Reading a Helical Minibinder Against a Bacterial Acetyltransferase

Our target is a bacterial GNAT family N-acetyltransferase, or possibly one domain of it; enzymes of this family move an acetyl group from acetyl-CoA onto another molecule. Every structure and outcome here is computed, not measured, and may be mistaken.

The target sequence: MESSSQPMVRPARAEDSGALSELFGQLGFPCSPTDVVERLGSVADLALVVALEASVRGVITLNVMPVLHRPAPVGRISALVVAANHRGLGLGRLLVAAAESELALRGCGLVEVTSNVQLEQAHAFYKAAGYELTSYRFKKELAAAPNNSSKPTPLRGAA

The site combines a helix, carrying R93, L94, A97, A98, S101 and E102, with a neighboring strand holding V9 and R10, and loops that supply Q6, P7 and D45. So it offers small greasy patches with charges of both signs around them.

The binder is an 87-residue helical minibinder, and this is our first parent sequence: MSEESEEEAFERMIEQFNEFYREFVKRVRKGEGNELERIVIAQYRLNRFREYLLKNGVTDEELIEAFIDAARKELEAAVKEVEEENQ

A model of the two together, with the target as the first chain:
């Protein structure tokens, strides 16, 4: 039967940990399903998934950032990934639309994205979704990391 | 020091939902977004509002479901109006 071919967007759940582990790996941030469960316990309402036929095929992660100089918090999209074999189906647009809805519900007056991609495809995607390029992002590692770094650590919503 | 009563909190949450929901309905009536996006996001909003009420201590499940059903019917009516205008 074709009763559930429609995509569904919902908050991430602990049972999504396997699928999320794979999606974050595709984004370049390897982690175990156990790590995902632990992290969801602290930020569950700030990750949304899109599912097709009950299988998770994409994820968007969000932050709500109160800032002193603005009357309302700033929403931020910190990661967006759609499974490689399900791209081109509009799932990313659904995730962004749901993220905007969720951030508006949480009182955010604007949304920014911190995707540091040099690819024109990513810029075109966000421009088509109504986002404006307004600033550069600079980063600097501050951790007392091992002298022989074994792998890069992903950034998480630097401001 | 006075705190908001549960009834006042419920009314505020309903007003907040109605503000965002009406804005979505206006966009639907103007034909913004494709049909699939409208349906999926509306369902998302209804489910989030149910969870929001539960997290904020609204425990009367029959009242919650009646409100959600009324909101669903309003959305369905708005989508139907857009579809009939496009025929």
């Amino acid at each position: 039967m074709e009763s559930s071919s429609q995509p569904m967007v919902r908050p991430a759940r602990a049972e999504d940990s396997g699928a999320l582990s794979e999606l974050f790996g595709q984004l370049g941030f390897p982690c175990s399903p156990t790590d995902v469960v632990e992290r969801l316990g602290s930020v569950a309402d700030l990750a949304l998934v899109v599912a097709l036929e009950a299988s998770v095929r994409g994820v968007i992660t969000l932050n709500v950032m109160p800032v002193l100089h603005r009357p309302a918090p700033v929403g931020r999209i910190s990661a967006l990934v759609v499974a490689a074999n399900h791209r081109g189906l509009g799932l990313g647009r659904l995730l962004v639309a749901a993220a905007e809805s969720e951030l508006a519900l949480r009182g955010c007056g604007l949304v920014e994205v911190t995707s540091n991609v040099q690819l024109e495809q990513a810029h075109a995607f966000y421009k088509a979704a109504g986002y404006e390029l307004t600033s550069y992002r600079f980063k600097k590692e501050l951790a007392a990391a091992p002298n022989n770094s074994s792998k890069p650590t992903p950034l998480r919503g630097a401001a | 020091m006075s705190e908001e009563s549960e009834e006042e909190a419920f009314e505020r949450m309903i007003e907040q939902f109605n503000e965002f929901y009406r804005e979505f309905v206006k966009r639907v009536r103007k034909g913004e977004g494709n049909e699939l996006e409208r349906i999926v996001i509306a369902q998302y909003r209804l489910n989030r509002f149910r969870e929001y009420l539960l997290k904020n201590g609204v425990t009367d499940e029959e009242l919650i479901e009646a409100f959600i059903d009324a909101a669903r019917k309003e959305l369905e009516a708005a989508v139907k109006e857009v579809e009939e205008e496009n025929q």

Its second helix does the work. L36 touches target P7, V40 sits against V9 and L94, and I41 rests on A97 and A98. Y44 covers several residues and hydrogen-bonds to E102. Around them, E37 pairs with R93, R48 with E102 and K55 with D45, while Q43 and R45 hydrogen-bond to Q6 and S101.

The first round makes two substitutions, F20->R on helix 1 and E51->A on helix 2. Predicted binding is essentially unchanged, and the parent sequence stays. F20 has no steady target contact beforehand; R20 reaches A104 and hydrogen-bonds to its backbone. E51 only grazes P11, and A51 loses even that. Perhaps the new contact adds little because it sits at the edge of the site, but the pair can't be separated.

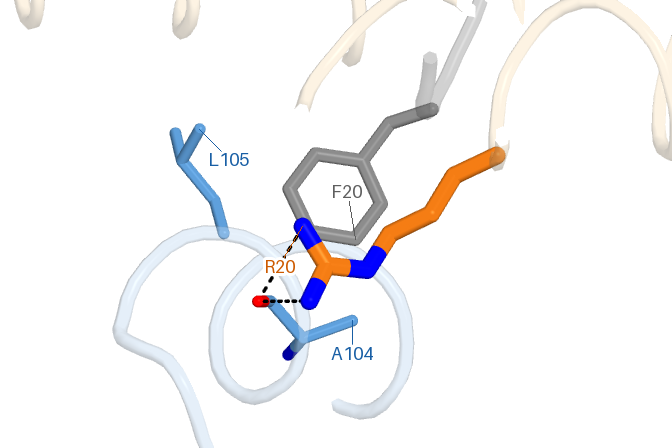
F20->R in close-up with target residues A104 and L105; the old side chain is gray, the new one orange and the target blue. Only one of the repeated predictions is pictured each time, with dashes for its possible hydrogen bonds; the text counts only contacts that most of the models share.

Next come V40->I and R45->A, both on helix 2. Together they are expected to make a weaker binder, so the parent sequence stands. V40 had been packed on V9 and L94, and R45 had been hydrogen-bonding to S101. The model no longer settles on a reliable complex, so there are no new contacts to read. Alanine cannot make R45's side-chain hydrogen bonds, which may contribute, but the round doesn't tell us which change matters.

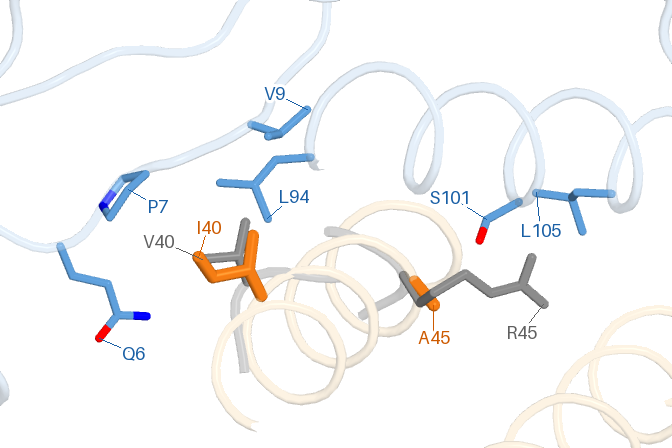
V40->I and R45->A in close-up, with target residues Q6, P7, V9, L94, S101 and L105.

Now a single substitution, R48->Q. Computed binding goes down, and we keep the parent sequence. R48 forms a salt bridge with target E102, although target R106, also positive, lies close by. Glutamine is polar but uncharged, so it cannot replace that salt bridge, and this is the likely cost. The variant's own placement is too uncertain to show more.

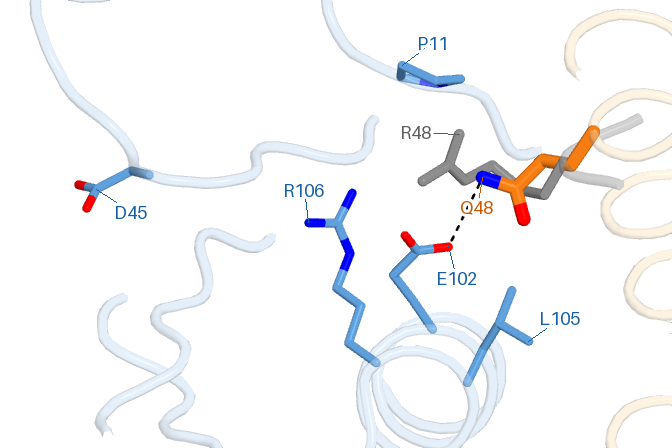
R48->Q in close-up, with target residues P11, D45, E102, L105 and R106.

At the start of the same helix, we try L36->Y. It is disfavored by the calculation, and the parent sequence remains. L36 makes a greasy contact with target P7. Tyrosine is larger and carries a polar hydroxyl, which may suit this spot less well, but with no trustworthy pose for the variant, that is only a guess.

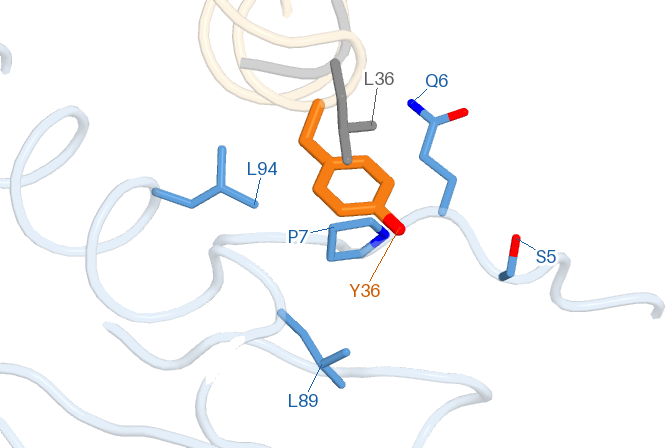
L36->Y in close-up, with target residues S5, Q6, P7, L89 and L94.

The next round pairs I41->F with E51->D. Predicted binding is much weaker, and neither substitution is carried forward. I41 lies on A97 and A98, while E51 has just a slight touch on P11. Phenylalanine's bulk may be hard to fit over those small alanines. Still, the model gives no dependable pose, and E51->D came along too, so the blame stays shared.

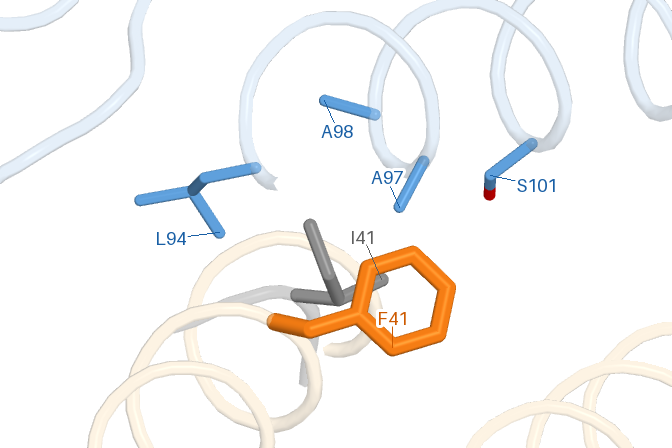
I41->F in close-up, with target residues L94, A97, A98 and S101.

We stay at position 41 but go smaller, with I41->V, joined by A9->L on helix 1. Predicted binding is improved, and both substitutions enter the parent sequence. V41 keeps A97 and gives up A98. Elsewhere, R27 gains a salt bridge with target E100, L36 reaches L94, and E37 now packs on R93 as well as pairing with it. Position 9 touches no target residue before or after. The smaller valine may let the helix settle better, but the leucine could equally be responsible.

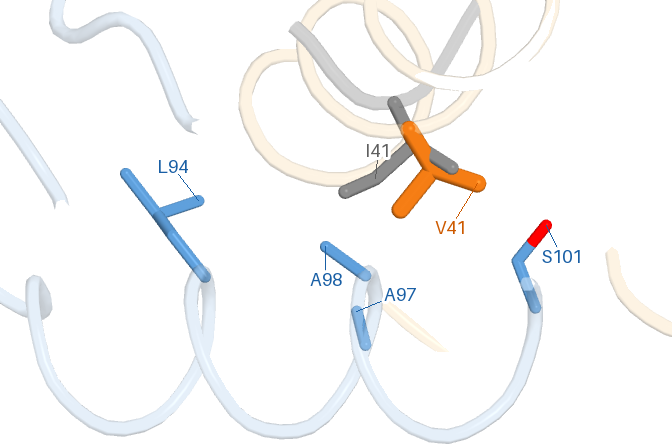
I41->V in close-up, with target residues L94, A97, A98 and S101.

From this new parent sequence we take E32->Q, in a loop of the binder. It is expected to be a weaker binder, and it is dropped. Neither side chain contacts the target, yet the salt bridge between R27 and target E100 disappears. The substitution removes a negative charge from the binder, but the contacts don't show how that would reach R27.

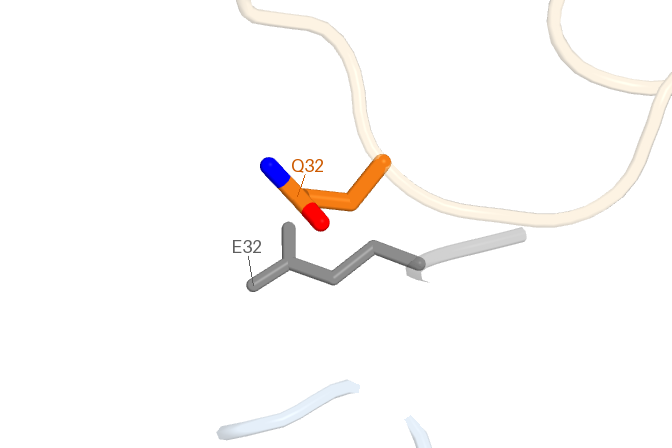
E32->Q in close-up, with no target residue close enough to be drawn.

Back on helix 2, we combine L36->E with V40->I. Predicted binding is reduced, and the parent sequence holds. I40 keeps both of V40's partners, V9 and L94. E36 still lies on L94 but loses P7. A charged side chain is probably a poor match for that greasy pair, though the isoleucine cannot be cleared.

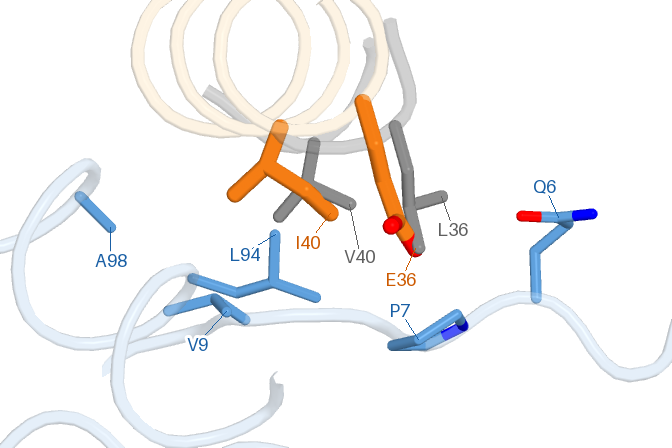
V40->I and L36->E in close-up, with target residues Q6, P7, V9, L94 and A98.

Over on helix 1, the substitution is E23->W. The calculation strongly favors it, by a large margin, and it joins the parent sequence. E23 had no steady contact with the target; W23 lies across E100, S101 and A104. Meanwhile R45 forms a salt bridge with E102, and R48 adds P11 and a salt bridge with D45. A likely reason is that a broad aromatic surface replaces an acid near the target's own acidic E100.

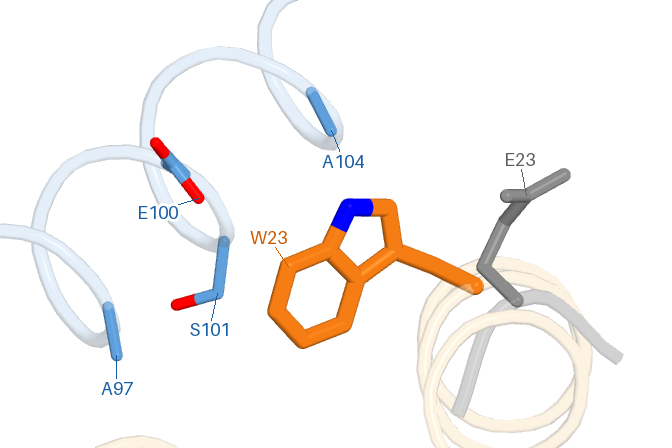
E23->W in close-up, with target residues A97, E100, S101 and A104.

Far from the interface, on helix 3, we try E85->A. Computed binding drops sharply, and the parent sequence is kept. Position 85 never touches the target, but W23 loses E100 and A104, and R45 loses its salt bridge with E102. These contacts show what is lost, not why a distant alanine should cause it.

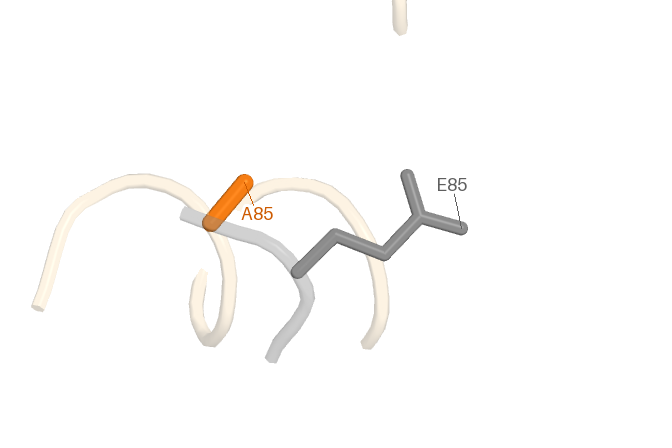
E85->A in close-up, the old binder laid onto the new pose, with no target residue close enough to be drawn.

Then F20->L on helix 1 goes in with E35->D on helix 2. Predicted binding is far weaker, and both are discarded. F20 brushes S101 and L105, and L20 holds neither steadily. Position 35 has no target contact in either form. R45 swaps its salt bridge with E102 for a hydrogen bond to S101, and R48 lets go of D45. Leucine's smaller, non-aromatic side chain may cover less, but the two changes remain entangled.

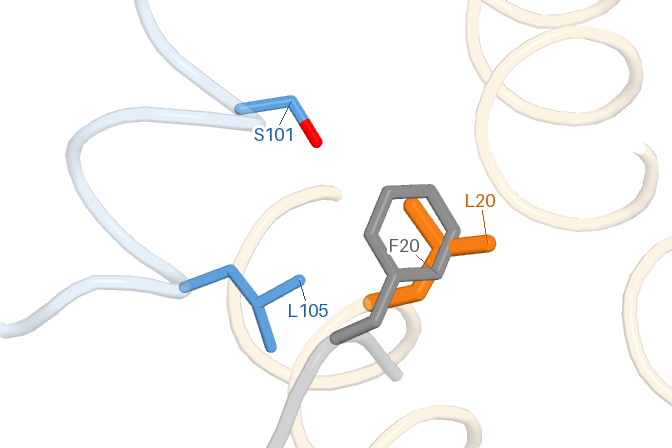
F20->L in close-up, with target residues S101 and L105.

Q16->R on helix 1 is tested together with E51->D on helix 2. This pair is heavily disfavored by the calculation, and the parent sequence survives. Q16 had only a faint touch on L105, which R16 lacks, and position 51 contacts nothing steadily. The striking change is at W23, which loses all three of its partners, while R45 gains a hydrogen bond to S101. Nothing in the contacts says which substitution disturbs the tryptophan.

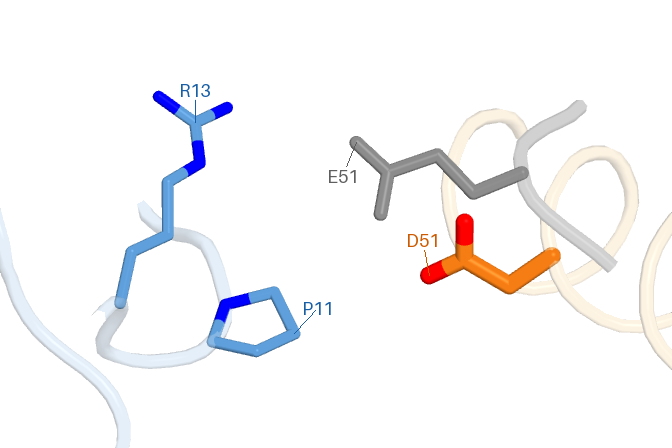
E51->D in close-up, with target residues P11 and R13.

Position 23 returns, now as W23->D. Predicted binding falls steeply, and the tryptophan stays. D23 holds none of E100, S101 or A104, and the salt bridges from R45 to E102 and from R48 to D45 go as well. Aspartate is small and negative, so it offers little surface and likely sits poorly near E100.

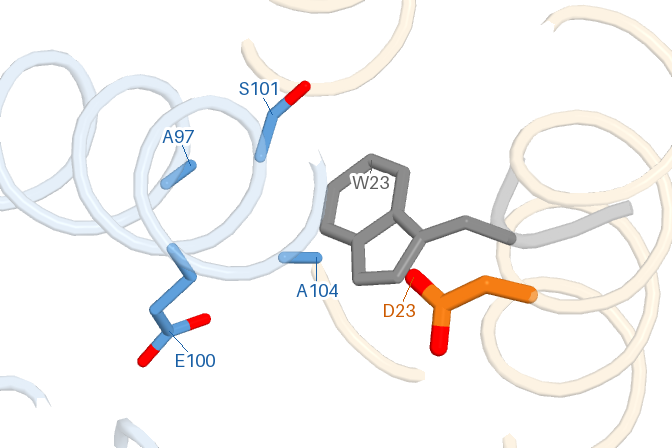
W23->D in close-up, with target residues A97, E100, S101 and A104.

On helix 2, E37->K reverses a charge. It is expected to be a much weaker binder, and the parent sequence is unchanged. E37 pairs with target R93 and also lies on L94. Lysine would bring a positive charge toward a positive residue, the probable problem, though the variant has no pose we can rely on.

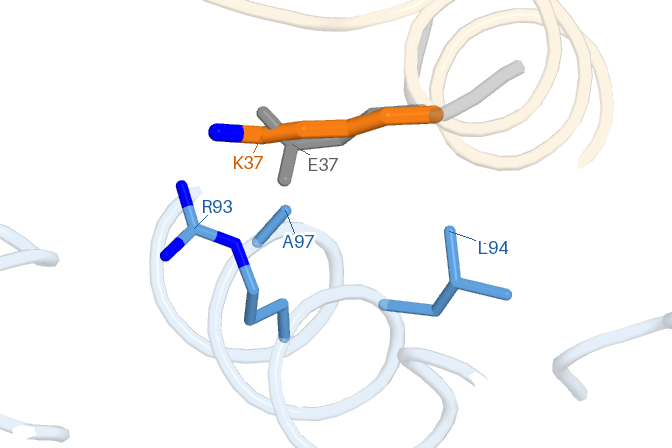
E37->K in close-up, with target residues R93, L94 and A97.

The same position then takes E37->H. Again predicted binding is far weaker, and glutamate stays. This time the contacts are readable: H37 still packs on both R93 and L94, but the salt bridge is gone. Contact alone seems insufficient here; the negative charge appears to matter.

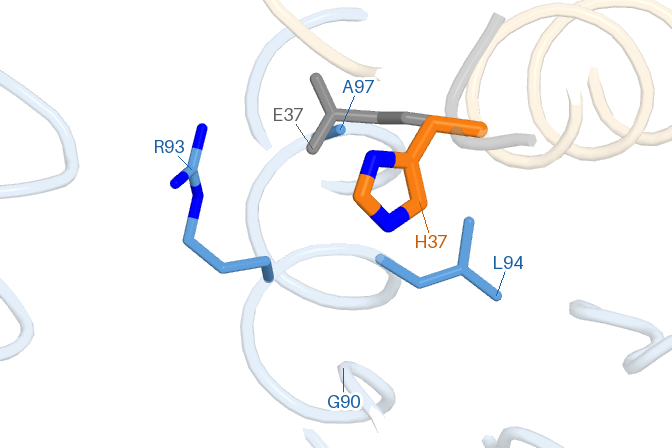
E37->H in close-up, with target residues G90, R93, L94 and A97.

That leaves the overall best, the parent sequence carrying A9->L, I41->V and E23->W, predicted to bind far more strongly than the starting design: MSEESEEELFERMIEQFNEFYRWFVKRVRKGEGNELERIVVAQYRLNRFREYLLKNGVTDEELIEAFIDAARKELEAAVKEVEEENQ

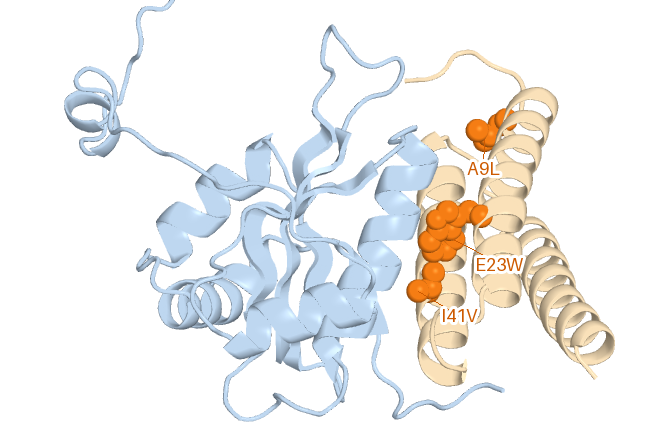
The whole final complex, target pale blue and binder pale orange, with the side chains that differ from the start as orange spheres.

So what does this target want from a binder? The predictions favor a broad aromatic at position 23, over E100, S101 and A104; both acids tried there do much worse. They favor a negative charge at 37 to pair with R93, since neither lysine nor histidine will do. At 48 they favor a positive charge, facing E102 and D45, over neutral glutamine. Leucine at 36 looks better than tyrosine, and probably better than glutamate. Valine at 41 is a reasonable choice beside A97, and phenylalanine a doubtful one, though both were tested in pairs. Keeping V40 and R45 is prudent, but their substitutions were never isolated. Finally, be careful with acids away from the interface: losing E32 or E85 lowers predicted binding although neither touches the target.